# Reading the interface of a minibinder against a GIY-YIG protein

The starting design is a 68-residue minibinder that lays its first strand along a strand of the target and rests its first helix beside it. The target is a GIY-YIG domain-containing protein from Bacteria candidate phyla.

Target sequence: MYYVYVIKSESGRIYVGRTSDLKRRIEEHQNGKNRTTKRMGKIRLIFYEAFLAKEDSIRRERYFKTNPGKKSLKLILRESIMLQSIIK

Starting binder: MDDEGLLLFRIPLPKSAGDDLRAGVREAREVARQVGARRVRVTFVIDGRPYTAPLSRAAALLRRVLAQ

The two are predicted to dock like this:
């Protein structure tokens, strides 16, 4: 299984990533082991999609990183971005 | 309650691939536990049709769809 996921910082910064091992990747982000997201501080997983085909996940990640894709993602995640549940 | 969606699980599978869909529900529960999420929605895409439910109801929805 291949995943495209979205994490959000407390400051509202969004990061889009892709992985074949979602549990490990989220743990790495939470423990500050990713150079790009380490500077985001505390992060929270707010969304993911799973794909059987790797190429579908690659296209989806690429799309979400475009300007139209970011707008689409904000509409999908409107509640998650505005109404935050703090994970203890 | 209209809670935030944390999880969208999309597998474009035929109806006959029920084991992969059930595994997806189990994985969604594990991920939700790992991140401490309490309010999670899951979307199945089965034979091109989307079905969305809260995580707590996802297994029941899946059973109903797979039984049709």
């Amino acid at each position: 299984m291949y995943y495209v996921y979205v994490i959000k910082s407390e400051s509202g910064r969004i990061y889009v990533g892709r992985t074949s091992d979602l549990k490990r990747r989220i743990e790495e982000h939470q423990n500050g082991k990713n150079r790009t997201t380490k500077r985001m501080g505390k992060i929270r997983l707010i969304f993911y999609e799973a794909f059987l085909a790797k190429e579908d996940s690659i296209r989806r990640e690429r799309y979400f990183k475009t300007n139209p894709g970011k707008k689409s993602l904000k509409l999908i995640l409107r509640e998650s971005i505005m109404l935050q549940s703090i994970i203890k | 309650m209209d809670d935030e969606g944390l999880l969208l699980f999309r597998i474009p599978l035929p109806k006959s691939a029920g084991d992969d869909l059930r595994a997806g529900v189990r994985e969604a529960r594990e991920v939700a536990r790992q991140v401490g999420a309490r309010r999670v929605r899951v979307t199945f895409v089965i034979d091109g049709r989307p079905y969305t439910a809260p995580l707590s109801r996802a297994a029941a929805l899946l059973r109903r769809v797979l039984a049709q």

On the binder's strand, L8 shares a backbone hydrogen bond with target Y48, and R10 forms a salt bridge with target E49. From the helix, V31, Q34 and V35 reach target L22, K23, L45 and Y48. All structures and outcomes here are computed predictions about the interface, not measurements. Each round mutates the baseline, meaning the best design so far.

## Round 1

What happens with M1S and P12V in the binder?

Result: A large predicted gain makes this the new baseline. V12 forms a backbone hydrogen bond with target A50, which binder I11 now also touches. Proline lacks an amide hydrogen, so replacing it plausibly extends the strand pairing. Position 1 has no lasting contact either way, though neither mutation is tested alone.

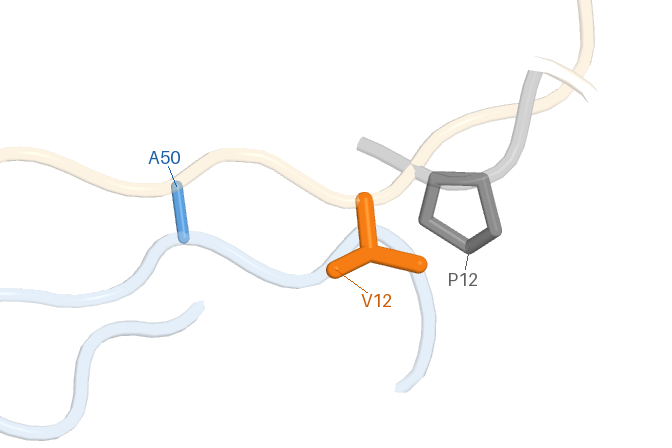
P12V beside target A50, with the old side chain gray, the new one orange and target residues blue. Only one of the repeated predictions is pictured each time, with dashes for its possible hydrogen bonds; the discussion ignores those that don't recur across predictions.

## Round 2

How do E27P and F44L fare together?

Result: They are predicted to weaken binding. Binder position 27 loses its hydrogen bond to target Y3 while adding contact with target L22 and Y48. The binder shifts, and its L7 loses its packing. Proline may distort the helix, but F44L, away from the interface on the second strand, could contribute.

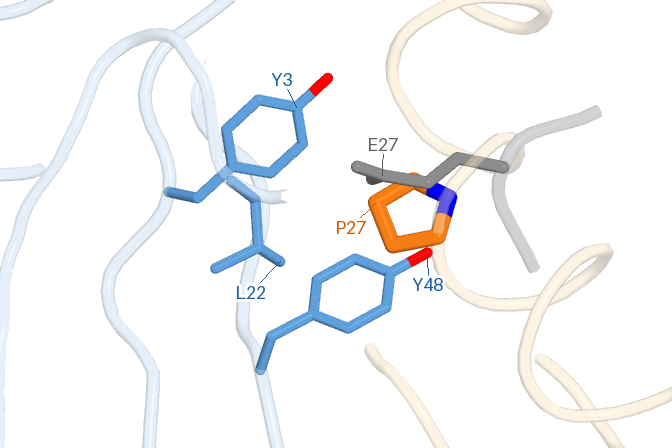
E27P near target Y3, L22 and Y48, with the old binder overlaid on the new pose.

## Round 3

What do V35T and R41N do?

Result: Computed binding goes down sharply. In the baseline, V35 nestles against target I26 and L45, and R41 on the second strand pairs with target E79. The variant cannot be placed reliably, so its contacts offer no explanation.

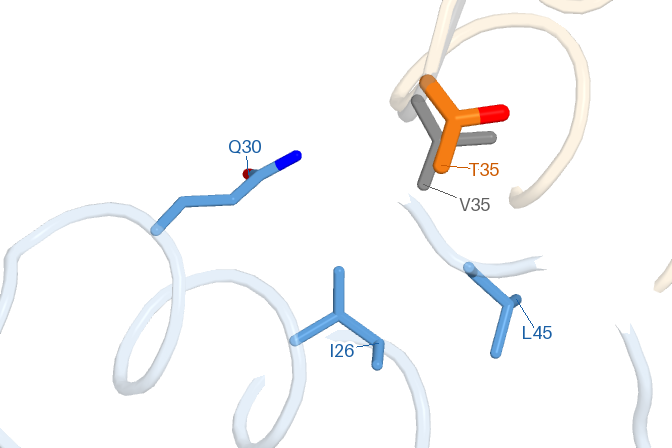
V35T with target I26, Q30 and L45.

## Round 4

Does L6M, on the first strand, matter?

Result: Predicted binding is essentially unchanged, and the baseline stays. Methionine lies against target E79 and S80 as leucine does, and an added backbone hydrogen bond to target R44 brings no evident benefit.

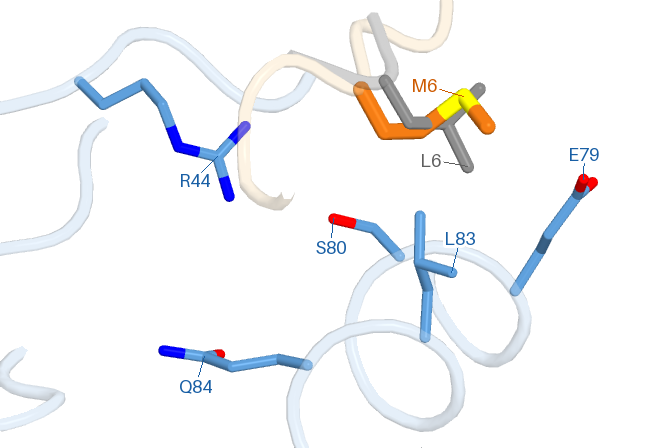
L6M among target R44, E79 and S80.

## Round 5

What follows from combining R10Y and Q34D?

Result: The predicted loss is large. The mutations remove R10's charge, which complements target E49, and Q34's amide, which hydrogen-bonds to the backbone of target K23. No dependable model of the complex emerges, and this round cannot divide the blame.

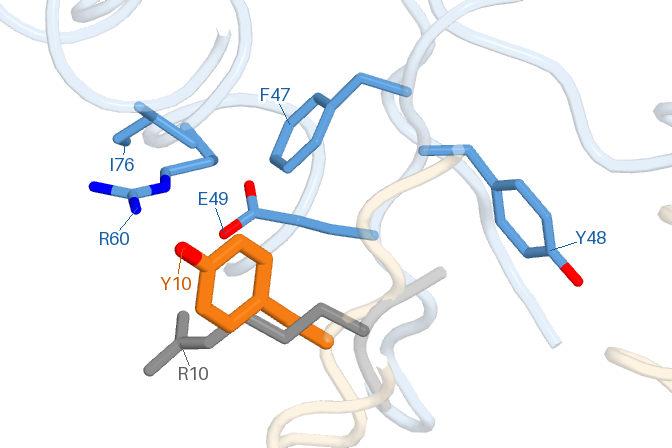
R10Y near target F47, E49 and R60.

## Round 6

What does Q34D do alone?

Result: It is predicted to weaken binding greatly. Aspartate makes a salt bridge with target K23 but gives up glutamine's hydrogen bond to that residue's backbone and its packing against target K23 and I26. Binder V35 also leaves target L45. Glutamine's reach and hydrogen-bond donor seem worth more than a charge pair.

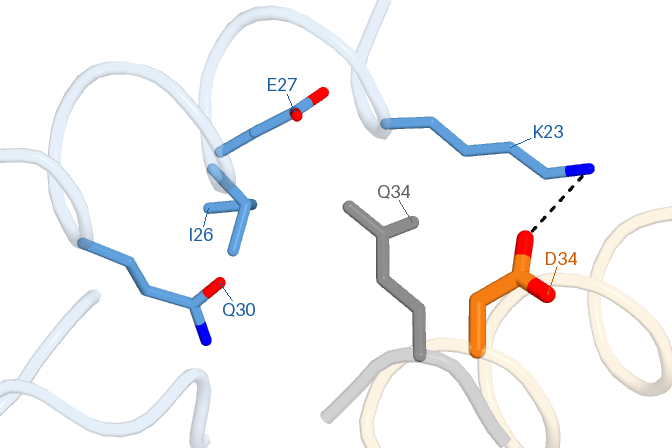
Q34D beside target K23 and I26.

## Round 7

And V35T by itself?

Result: Computed binding goes down. Threonine keeps contact with target L45 but loses target I26, probably because its hydroxyl suits this greasy patch less than valine's methyl. The loss is smaller than in round 3, suggesting that R41N adds harm in that combination.

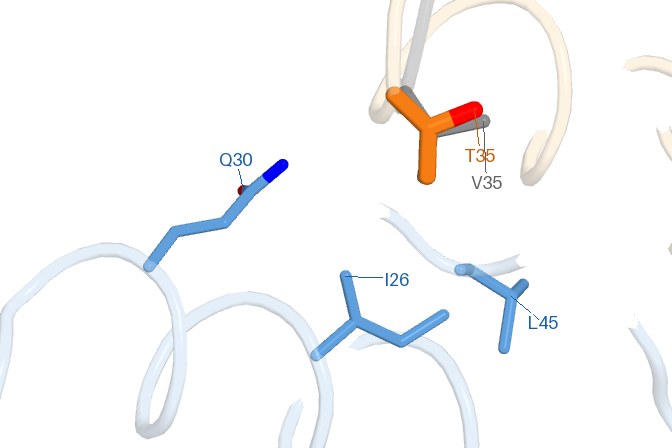
V35T facing target I26 and L45.

## Round 8

How does the binder respond to F9W with E27Q?

Result: The pair brings a predicted loss. W9 reaches target L45 and F47, while binder L7 loses both, as though the larger ring displaces it. Q27 still touches target Y3 but without the hydrogen bond, so either mutation could be responsible.

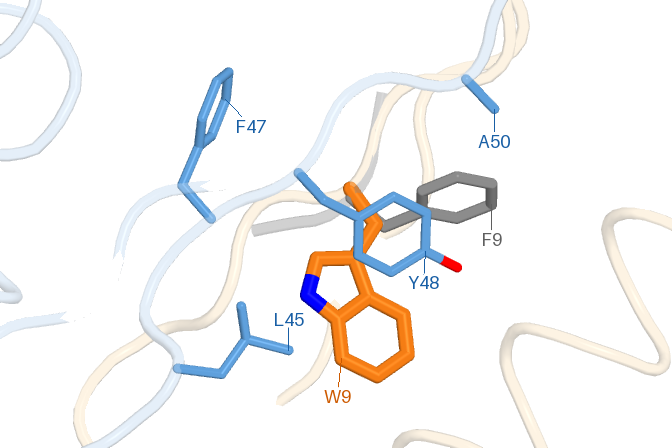
F9W with target L45, F47, Y48 and A50.

## Round 9

What is the effect of V31W in the helix?

Result: Binding is predicted to weaken. Valine touches only target Y48, whereas tryptophan also spreads over target L22, K23, I26 and L45. Meanwhile, binder L7 and F9 lose contacts, so the bulk may unsettle the neighboring strand.

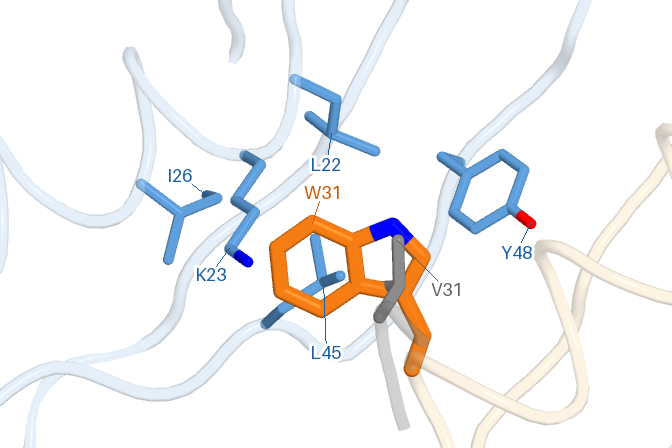
V31W among target L22, K23, I26, L45 and Y48.

## Round 10

What does R10T change?

Result: Computed binding drops steeply. Threonine preserves the backbone hydrogen bonds with target Y48 and A50 but loses the salt bridge to target E49 and the contact with target F47. Arginine's length and charge apparently outweigh any repulsion from nearby target R60.

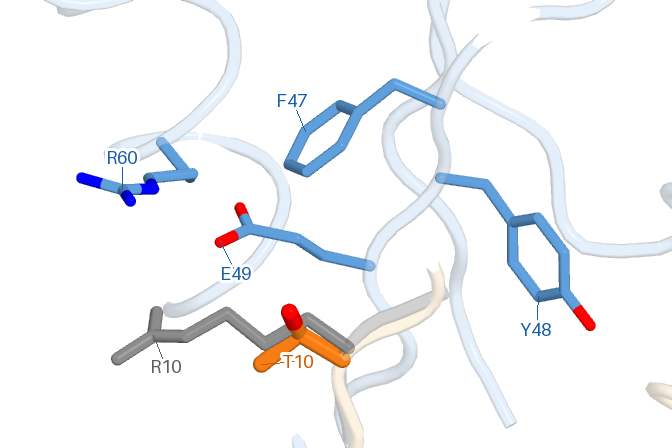
R10T near target F47, Y48, E49 and R60.

## Round 11

What if E27T accompanies R10T?

Result: This is a predicted loss against the baseline. The salt bridge to target E49 disappears again, as does position 27's hydrogen bond to target Y3. The drop is milder than with R10T alone, for reasons the contacts do not reveal.

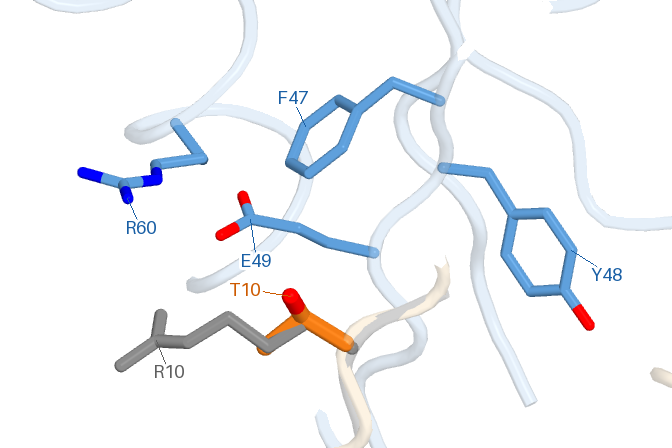
R10T beside target F47, E49 and R60.

## Round 12

How do two aromatic mutations, L6Y and R10W, perform?

Result: They are predicted to weaken binding severely. Baseline L6 rests on target E79 and S80, and R10 pairs with target E49. The variant's placement is too uncertain to interpret, though losing arginine fits the other results at position 10.

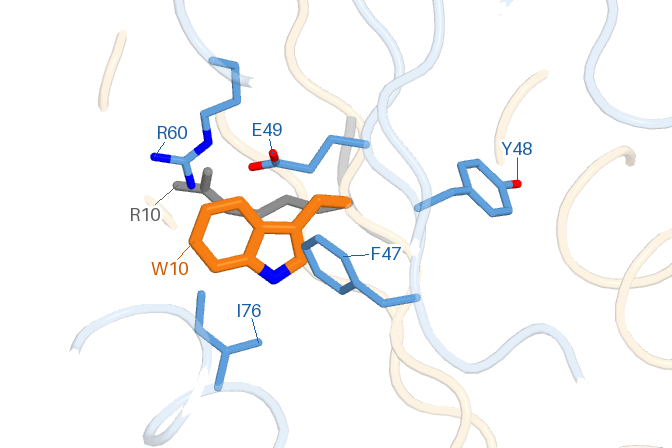
R10W with target F47, E49, R60 and I76.

## Round 13

What comes of V35S?

Result: A large predicted loss follows, with no trustworthy bound arrangement. Serine is smaller and more polar than threonine and fares worse, supporting the idea that target I26 and L45 need a hydrophobic partner.

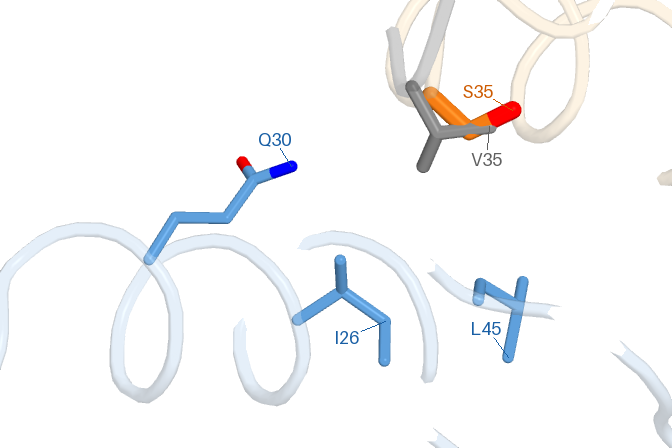
V35S near target I26, Q30 and L45.

## Round 14

How does the flexible side chain of V31M fit?

Result: Computed binding falls. Methionine adds contacts with target L22, K23 and L45, but binder L6, I11 and E27 each lose packing. As with tryptophan, a larger residue here seems to gain locally at the expense of the wider fit.

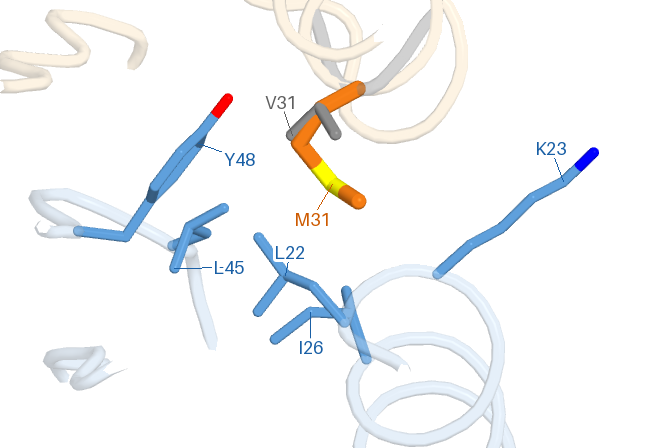
V31M among target L22, K23, L45 and Y48.

## Round 15

What does L13A do at the end of the first strand?

Result: It is predicted to strengthen binding greatly and joins the baseline. Alanine keeps leucine's contact with target L52, which binder P14 now also reaches, and binder V12 settles against target E49 and F51. The smaller side chain probably lets this stretch lie closer.

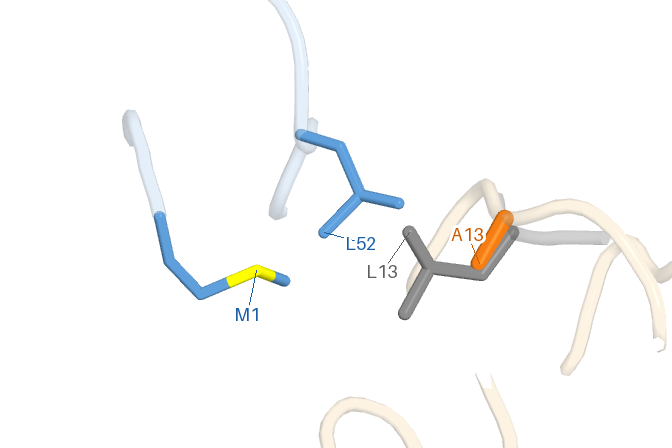
L13A with target M1 and L52.

## Round 16

Where does F9V lead?

Result: Computed binding goes up, and the mutation is carried forward. Valine retains contact with target Y48 but not target A50. Binder E27 trades its hydrogen bond to target Y3 for a salt bridge with target K23. That rearrangement, or valine's preference for strands, may explain the gain.

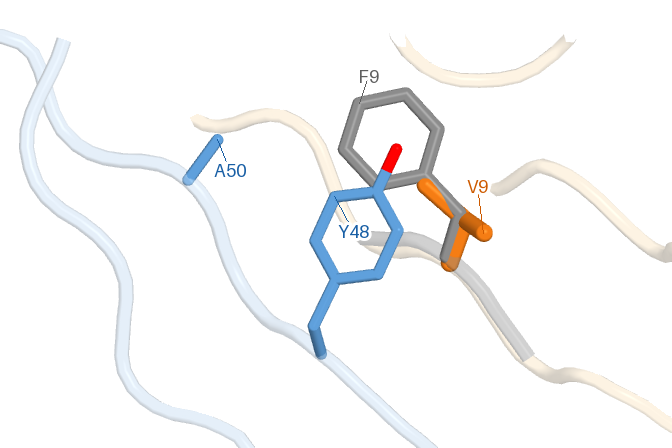
F9V beside target Y48 and A50.

## Round 17

What happens with L6V and R39M?

Result: Predicted binding holds about level, so neither is kept. Target E79 loses both its contact with binder L6 and its salt bridge with binder R39, while V6 gains a backbone hydrogen bond to target R44. The lost contacts appear dispensable or offset.

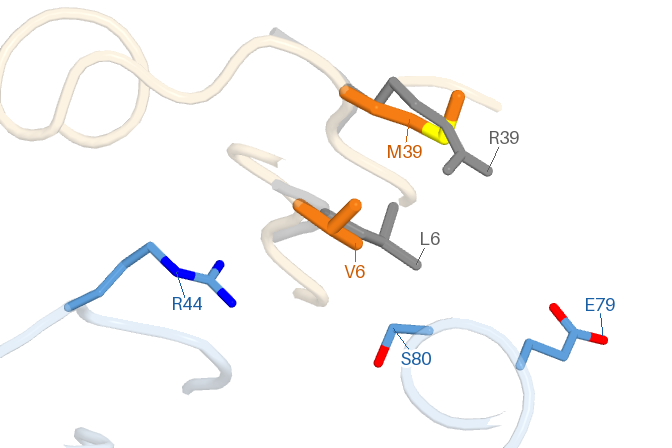
L6V and R39M near target R44, E79 and S80.

## Round 18

Does R41H make a difference?

Result: Computed binding hardly moves, and the baseline stands. Histidine gives up the salt bridge with target E79 and finds no lasting replacement, suggesting that this pair contributes little here.

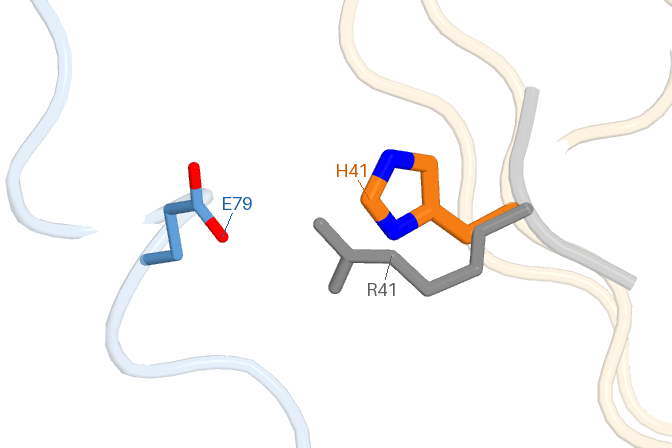
R41H with target E79.

## The resulting design

The best design comes from round 16. It carries M1S, P12V, L13A and F9V and is predicted to bind far more strongly than the start, with a confidently modelled interface.

Final binder: SDDEGLLLVRIVAPKSAGDDLRAGVREAREVARQVGARRVRVTFVIDGRPYTAPLSRAAALLRRVLAQ

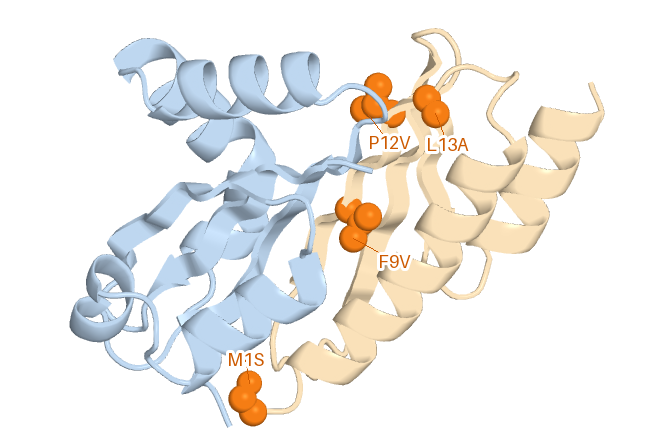
The final complex, with the target pale blue, the binder pale orange and side chains that differ from the start as orange spheres.

## What does this target want from a binder?

The predictions favor a binder strand whose positions 8, 10 and 12 pair with the backbone of target I46, Y48 and A50. They prefer compact side chains around that pairing: valine at 9, alanine at 13 and, probably, valine over proline at 12. Position 10 favors arginine facing target E49, as every variant replacing it shows a predicted loss.

On the binder's helix, the models favor valine at 31 against target Y48, glutamine at 34 reaching the backbone of target K23, and hydrophobic valine at 35 against target I26 and L45. They argue against bulk at 31, aspartate at 34, hydroxyl side chains at 35 and possibly proline at 27. Binder positions 6, 39 and 41, near target E79, tolerate some substitutions. Throughout, a side chain's new contacts need weighing against those its neighbors lose.